Fitting a nanobody to an IraD/Gp25-like protein

How do you cover a surface that is greasy in one spot and charged right beside it? That was the problem posed by this site on a bacterial IraD/Gp25-like domain-containing protein. Leucines and a phenylalanine lay among arginines and acidic residues, so a binder had to shield the nonpolar groups from water while leaving the charges suitably partnered. All the structures and binding outcomes here came from computation, and none was measured.

The target sequence, possibly one domain of the protein: MDSARVYGRGMAFPPRVGADGRIAWSEGEPNVREAIRIVLSTEPGERLRLPAFGAGLRRFLFEPNTLATHTLIRQTIAEALKRWEPRIQVEAVEVQVDEADAESALATITYRLVATQVQERVSLRVGVSA

The starting nanobody: DVQLQASGGGSVQAGGSLRLSCVASQNIELFLGMGWYRQVPGSQRERVALIAGDRTEYAGSVEGRFTISRDNAKNSIYLQMNNLKPEDSAVYYCRANLFDVYWGQGTQVTVSS

This is the structural model for those sequences.
């Protein structure tokens, strides 16, 4: 099973910690995308062996769907990936209202794989309040 | 992916009670949050209740009458609806936030005078 494939049930699957104390991910582009999902879906304190791991996106469920909130979401995502996913360089995080769901903000992350310099994109919906 | 099954709707007279259930196909402890929404035909879907971590939030129109709760062992959330009013009549949906947003199928609540 791909160790980076995590949602709901898979978030309990621990990433390995390397000898330097950093998260050790599997190699390759598909594993990077799953690791991004794991980081962004995890709340600090959920991982007993790594309590600082995660992004902290839960708090935005209580925040209004405004430009100010979008700025905080953007900063939160960029900071979490910079800290926890060293295989990428985050180039942009764009956050906008999800036209299909007023209680979501659509985040689009543009990143570059450090090893290959290939640019990729991933999107997720962050829950917010009306 | 994530599947949500809402149930417990029905018809009740004003002043009555109903309890809605939403069962998830995955461990809800890992979700960022879950909530109940309702929609009347011709209107936008509105959030009724939210539970995320140790916090809950309610729409003003239901505060004091509705209670959201979570049972992690059953991968379920509930909405206890007391002192129901005709204006509470709607299709009720559960929603979950993980990496993405997931919706259950609706369950009809009808409150008659």
């Amino acid at each position: 099973m791909d160790s980076a494939r995590v949602y709901g049930r898979g978030m309990a699957f621990p990433p390995r910690v390397g000898a330097d104390g950093r998260i050790a991910w599997s190699e390759g582009e598909p594993n990077v995308r799953e690791a991004i999902r794991i980081v962004l879906s995890t709340e600090p304190g959920e991982r007993l062996r790594l309590p600082a791991f995660g992004a902290g996106l839960r708090r935005f469920l209580f925040e209004p769907n405004t430009l100010a909130t979008h700025t905080l979401i953007r900063q939160t995502i960029a900071e979490a990936l910079k800290r926890w996913e060293p295989r990428i360089q985050v180039e942009a995080v764009e956050v906008q209202v999800d036209e299909a769901d007023a209680e979501s903000a659509l985040a689009t992350i543009t990143y570059r794989l450090v090893a290959t310099q290939v640019q990729e994109r991933v999107s997720l919906r962050v829950g917010v309040s009306a | 992916d994530v599947q949500l099954q809402a149930s417990g709707g029905g018809s009740v007279q004003a002043g009555g009670s109903l309890r809605l259930s939403c069962v998830a196909s995955q461990n809800i402890e890992l979700f960022l949050g879950m909530g109940w929404y309702r929609q009347v035909p011709g209107s936008q879907r509105e959030r009724v209740a939210l539970i995320a971590g140790d916090r809950t939030e309610y729409a003003g129109s239901v505060e004091g009458r509705f209670t959201i709760s979570r049972d992690n062992a059953k991968n379920s959330i509930y909405l206890q609806m007391n002192n129901l009013k005709p204006e509470d009549s709607a299709v009720y949906y559960c929603r979950a936030n993980l990496f993405d947003v997931y919706w259950g199928q609706g369950t009809q609540v009808t409150v008659s005078s």

Numbering runs sequentially along each chain and follows no antibody scheme. At the start, the nanobody's CDR1 loop lay against the target's Glu43 and Arg58, and CDR2 covered the helical patch at Leu61 and Phe62. CDR3 reached from the helix carrying Arg37 to the strand carrying Leu124 and Arg125, and joined framework residues in engaging target Glu103. Each candidate made one substitution in the best design so far and was compared with it.

The first candidate, N97D in CDR3, was predicted to bind better. Asparagine and aspartate are nearly the same shape, and both rested against the target's Leu61. Nearby, binder Leu32 gained contact with target Ser41, while binder Arg47 lost its salt bridge to Glu103 and binder Arg95 its hydrogen bond to Ser104. These shifts did not clearly explain the gain. Asp97 was carried forward.

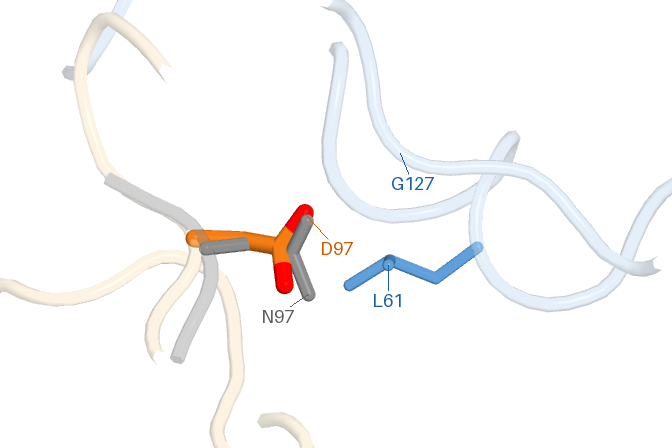
N97D beside target Leu61 and Gly127, with the old side chain in gray, the new one in orange and target residues in blue. Here and below, any dashes link polar atoms that lie close in one sampled model; the text goes by what most predictions agree on, which may be fewer bonds.

In CDR2, L50G was expected to reduce affinity sharply. The leucine had covered the target's Leu61 and Phe62, whereas glycine only grazed Phe62. Binder Arg47 picked up contact with that ring, but apparently could not replace the lost hydrophobic cover. Leu50 stayed.

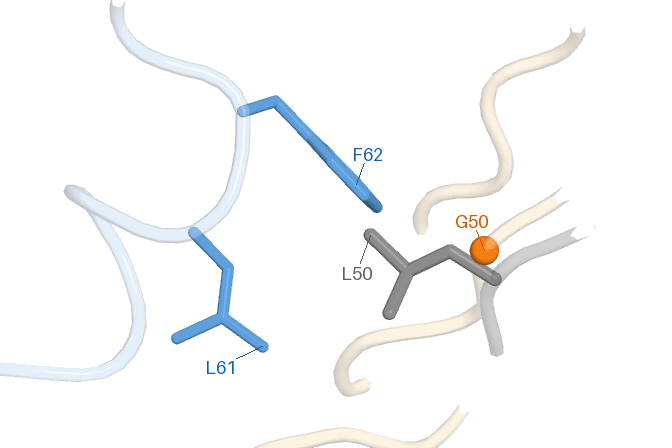
L50G with target Leu61 and Phe62.

L30D, in CDR1, left predicted binding about the same. The leucine had only brushed the target's Ser41 and Glu46, and the aspartate brushed Ser41 alone. With so little contact, there was probably little to lose, and the substitution was not kept.

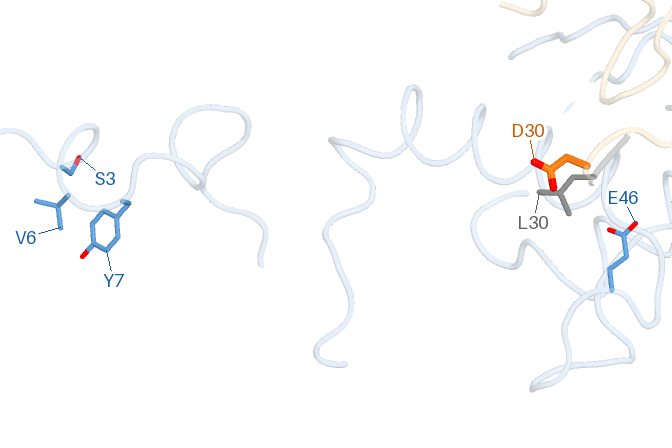
L30D with target Ser3, Val6, Tyr7 and Glu46.

The D97W candidate was expected to be a much weaker binder. Tryptophan kept the contact with target Leu61, reached Gly127 and hydrogen-bonded to Ser104. However, binder Leu32 lost its contacts with target Glu43 and Leu57, along with its backbone hydrogen bond to Arg58. The bulky ring may have made its own contacts at the cost of unseating CDR1.

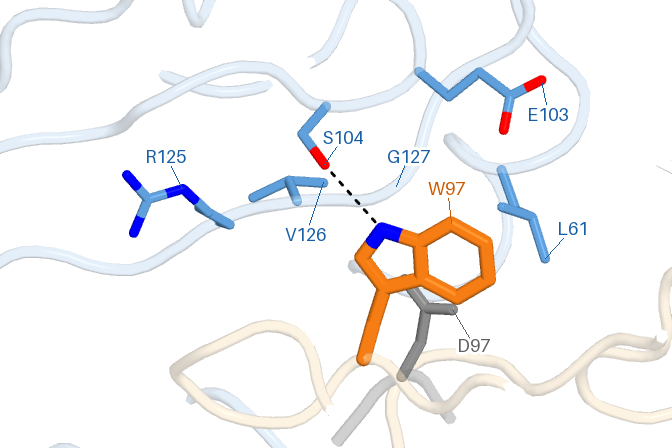
D97W among target Leu61, Glu103, Ser104, Arg125, Val126 and Gly127.

Back in CDR1, L32Y was predicted to diminish binding greatly. Tyrosine retained the leucine's contacts with target Ser41, Glu43, Leu57 and Arg58, and added a hydrogen bond to the backbone of Leu40. Meanwhile binder Ala52 came away from Arg58, and binder Asp100 lost a hydrogen bond to the backbone of target Arg125. Perhaps the larger ring fitted only by shifting the other loops.

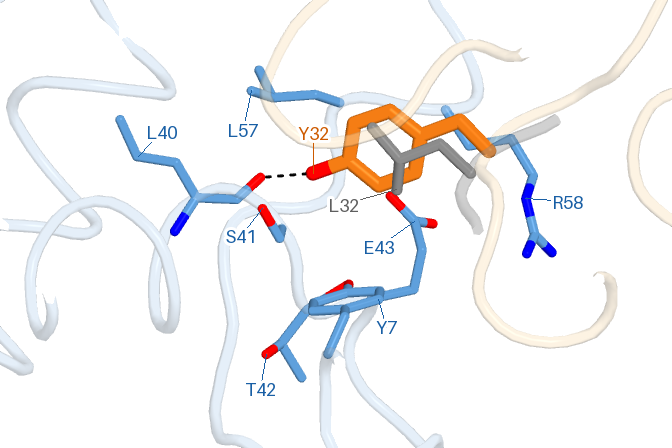
L32Y among target Tyr7, Leu40, Ser41, Thr42, Glu43, Leu57 and Arg58.

With D97S, the nanobody was predicted to bind far worse. Where aspartate had sat against the target's Leu61, the shorter serine made only glancing contact with Leu61 and Gly127. The binder's Arg47 salt bridge and Arg95 hydrogen bond both returned, without rescuing it. Taken with the tryptophan, this suggested that the position needed a medium-sized side chain, although size could not explain why aspartate beat asparagine.

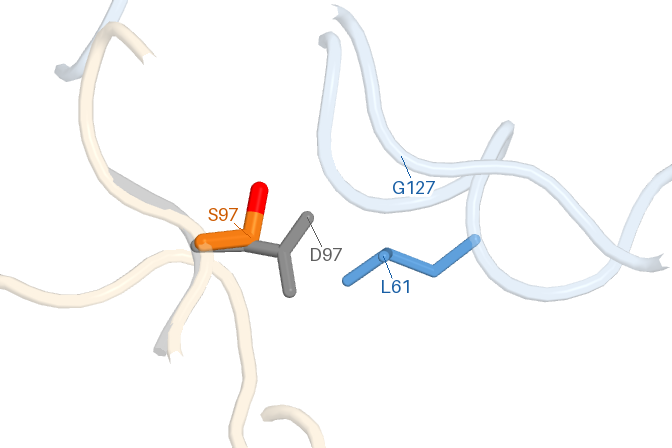
D97S beside target Leu61 and Gly127.

F99L, in CDR3, was expected to enhance affinity. The phenylalanine had touched the target's Arg37, Leu40 and Leu124. Leucine kept these, added Ser41, and formed a backbone-to-backbone hydrogen bond with target Arg125. Binder Arg95 also regained its bond to Ser104, though binder Leu32 and Leu98 gave up some contact. A smaller, flexible hydrophobic group plausibly let the loop settle against the target's strand. The best design so far now carried Asp97 and Leu99.

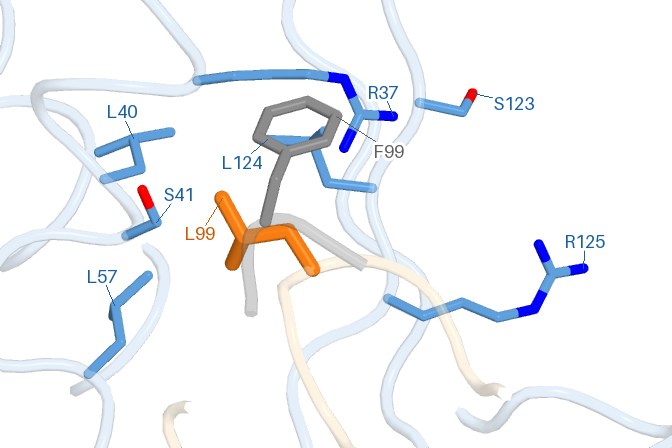
F99L among target Arg37, Leu40, Ser41, Leu57, Ser123, Leu124 and Arg125.

The R95V candidate, also in CDR3, was predicted to bind far worse. The arginine had formed a salt bridge with target Asp101, lain along Glu103, and hydrogen-bonded to that residue's backbone and to Ser104. With valine, the complex could not be placed reliably, so there were no new contacts to interpret. A short nonpolar group presumably could neither reach this acidic loop nor complement its charge.

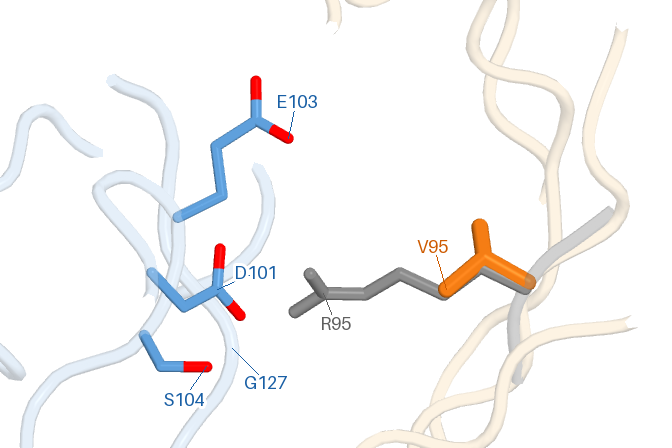
R95V laid onto the earlier design's pose, with target Asp101, Glu103, Ser104 and Gly127.

L99Q was expected to make a weaker binder. Of the leucine's partners on the target, glutamine kept only Arg37, losing Leu40, Ser41, Leu124 and the backbone bond to Arg125. A polar amide was probably a poor match for a spot flanked by leucines, and Leu99 remained.

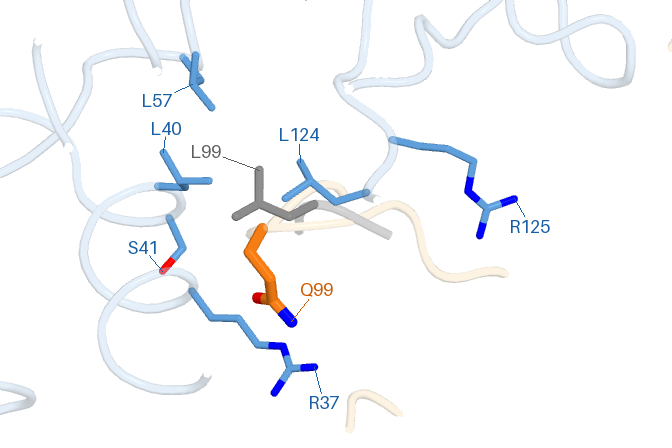
L99Q with target Arg37, Leu40, Ser41, Leu57, Leu124 and Arg125.

For L32D, the prediction was a large drop in affinity. The aspartate formed a salt bridge with target Arg58, but lost the leucine's contact with Ser41 and the backbone hydrogen bond to Arg58. It also brought a negative charge close to target Glu43. Repulsion and the cost of stripping water from a carboxylate may have outweighed the new ion pair.

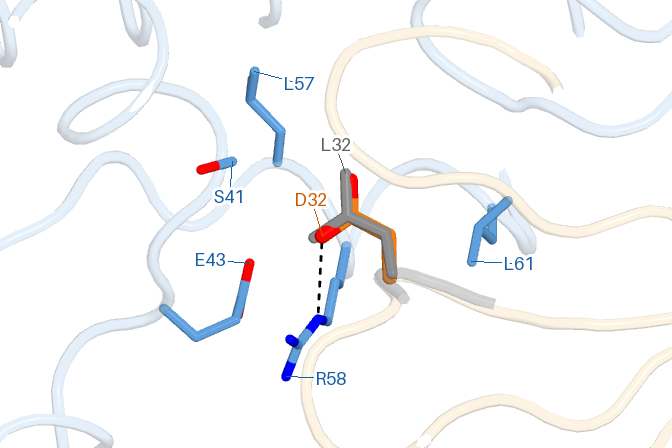
L32D with target Ser41, Glu43, Leu57, Arg58 and Leu61.

E29Y, in CDR1, was expected to leave affinity essentially unchanged. Glutamate and tyrosine each only skimmed the target's Arg58, so this position likely lay too far out for its chemistry to matter. Glu29 was retained.

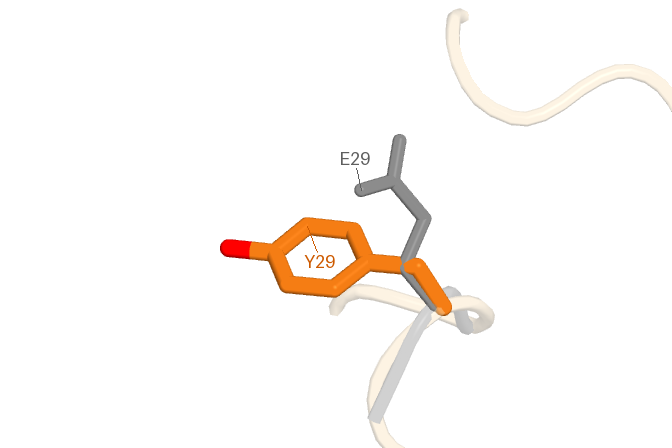
E29Y, with no target residue close enough to be drawn.

The V101S candidate, in CDR3, was predicted to bind about as well as the best design so far. The binder's valine had leaned on target Arg125, while serine instead hydrogen-bonded to the target's Asp101. One modest interaction seemed to pay for the other, and the valine stayed.

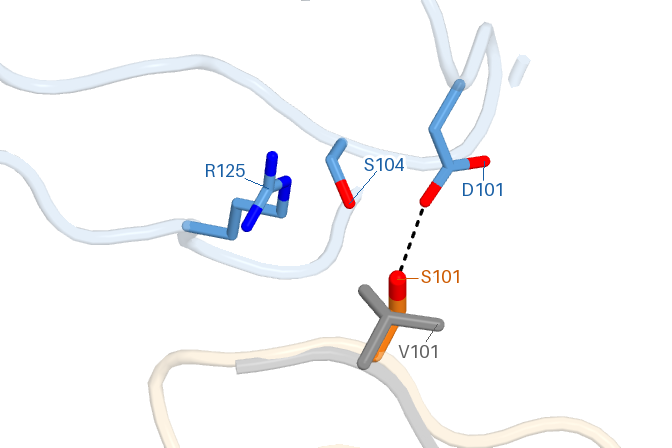
Binder V101S with target Asp101, Ser104 and Arg125.

G33L, in CDR1, was expected to reduce affinity severely. The glycine had made only faint contact with target Leu61, and with leucine there was no trustworthy model of the complex. There may have been no room for the side chain, or the loop may have needed a backbone shape that favored glycine.

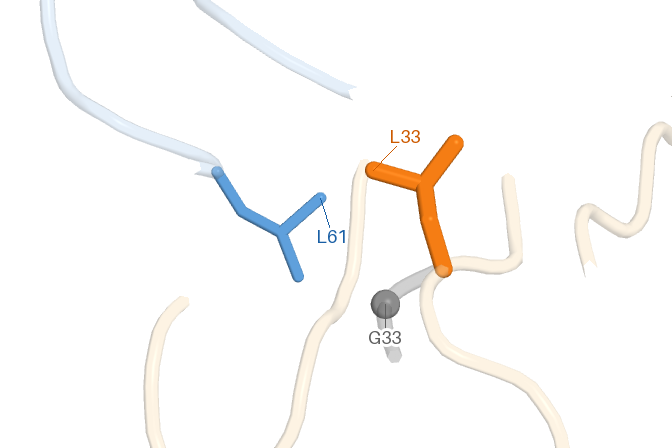
G33L beside target Leu61.

In CDR2, E57S made little difference to predicted binding. Both side chains touched target Phe62, and binder Arg47 gained contact with Glu103 and a hydrogen bond to the backbone of target Val128. The binder's negative charge here appeared dispensable, but removing it offered no advantage, so the substitution was dropped.

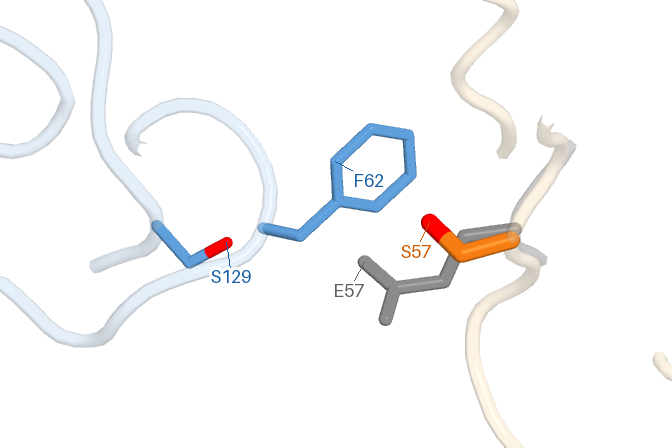
Binder E57S with target Phe62 and Ser129.

G53I, in the same loop, was predicted to diminish binding markedly. Isoleucine made firm contact with target Arg58, which glycine had scarcely reached, but binder Arg47 lost its hydrogen bond to the backbone of target Leu61. The branched side chain may have strained the loop or pushed the nanobody out of position.

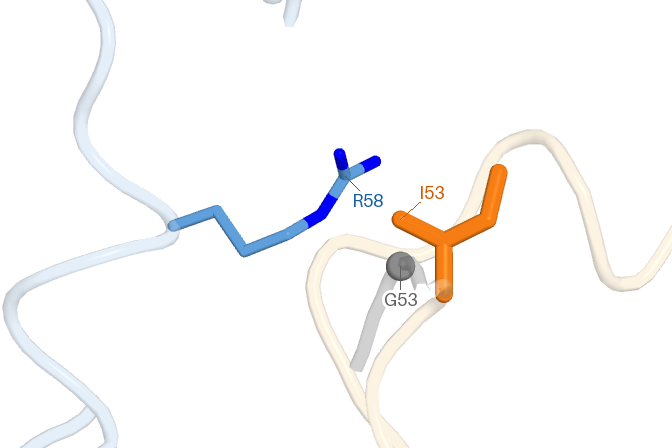
G53I beside target Arg58.

The L99I candidate was predicted to bind worse. Isoleucine still met the target's Leu40, Ser41 and Leu124, but lost Arg37 and the backbone bond to Arg125, which binder Asp100 now hydrogen-bonded to instead. The two side chains are isomers, so the difference pointed to shape, with branching next to the backbone apparently fitting less well.

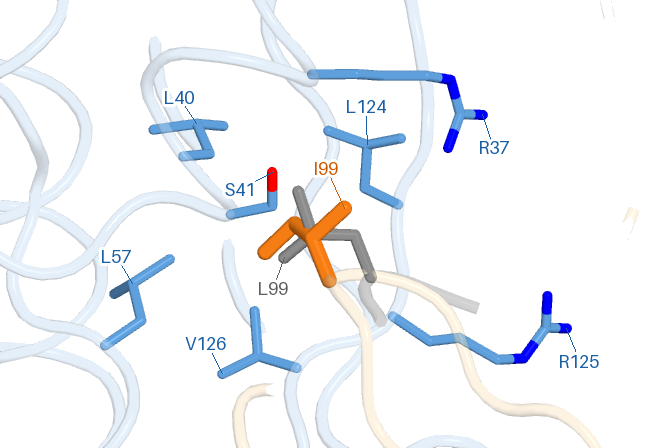
L99I among target Arg37, Leu40, Ser41, Leu57, Leu124, Arg125 and Val126.

L30I was expected to have no appreciable effect on affinity. Neither side chain held a lasting contact with the target, consistent with the earlier tolerance of aspartate here. Leu30 stayed.

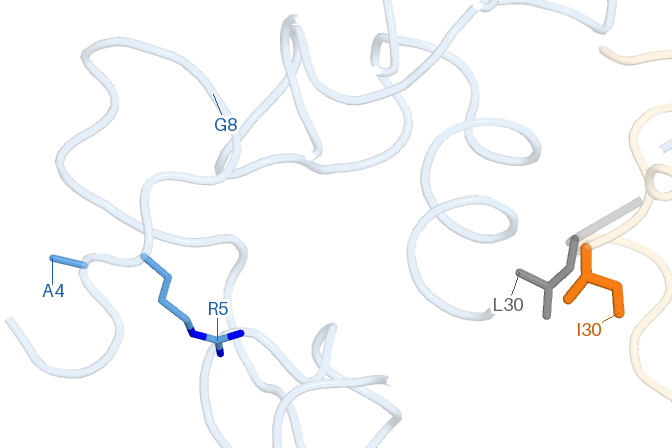
L30I with target Ala4, Arg5 and Gly8.

The best design overall therefore carried N97D and F99L. It was predicted to bind far better than the starting nanobody, and its interface was modelled with confidence.

Its sequence: DVQLQASGGGSVQAGGSLRLSCVASQNIELFLGMGWYRQVPGSQRERVALIAGDRTEYAGSVEGRFTISRDNAKNSIYLQMNNLKPEDSAVYYCRADLLDVYWGQGTQVTVSS

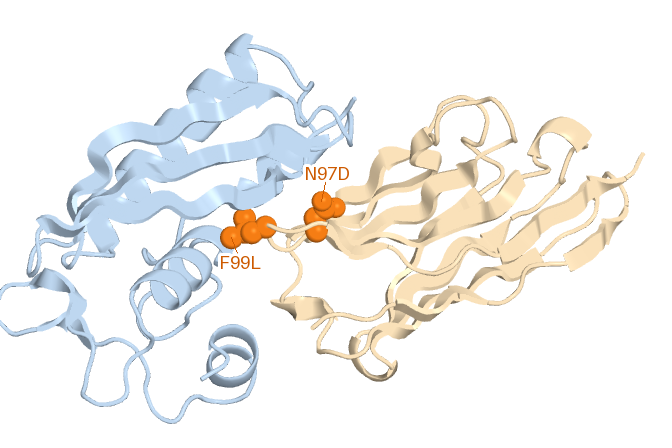
The whole final complex, with the target in pale blue, the binder in pale orange and the side chains that differ from the start as orange spheres.

So what did this target want from a binder? The predictions favored leucines at the main packing positions: binder Leu50 over target Leu61 and Phe62, binder Leu32 against Ser41 and Arg58, and binder Leu99 between Leu40 and Leu124, with its backbone bonded to Arg125. They favored a long, positive side chain, binder Arg95, at the acidic loop carrying Asp101 and Glu103, and an aspartate at binder position 97 beside target Leu61. Binder Tyr37, Arg47 and Asp100 supplied further polar contacts, but were never substituted.

Binder positions 29, 30, 57 and 101 tolerated the substitutions tried, without predicted benefit. The things to avoid were bulk in place of binder Gly33 or Gly53, large rings at 32 or 97, stripping back the side chains at 50, 95 or 97, a polar or beta-branched residue at 99, and a negative charge at 32 near target Glu43. Above all, the predictions favored side chains that fitted without disturbing the rest of the interface, since an added hydrogen bond or salt bridge was often not enough.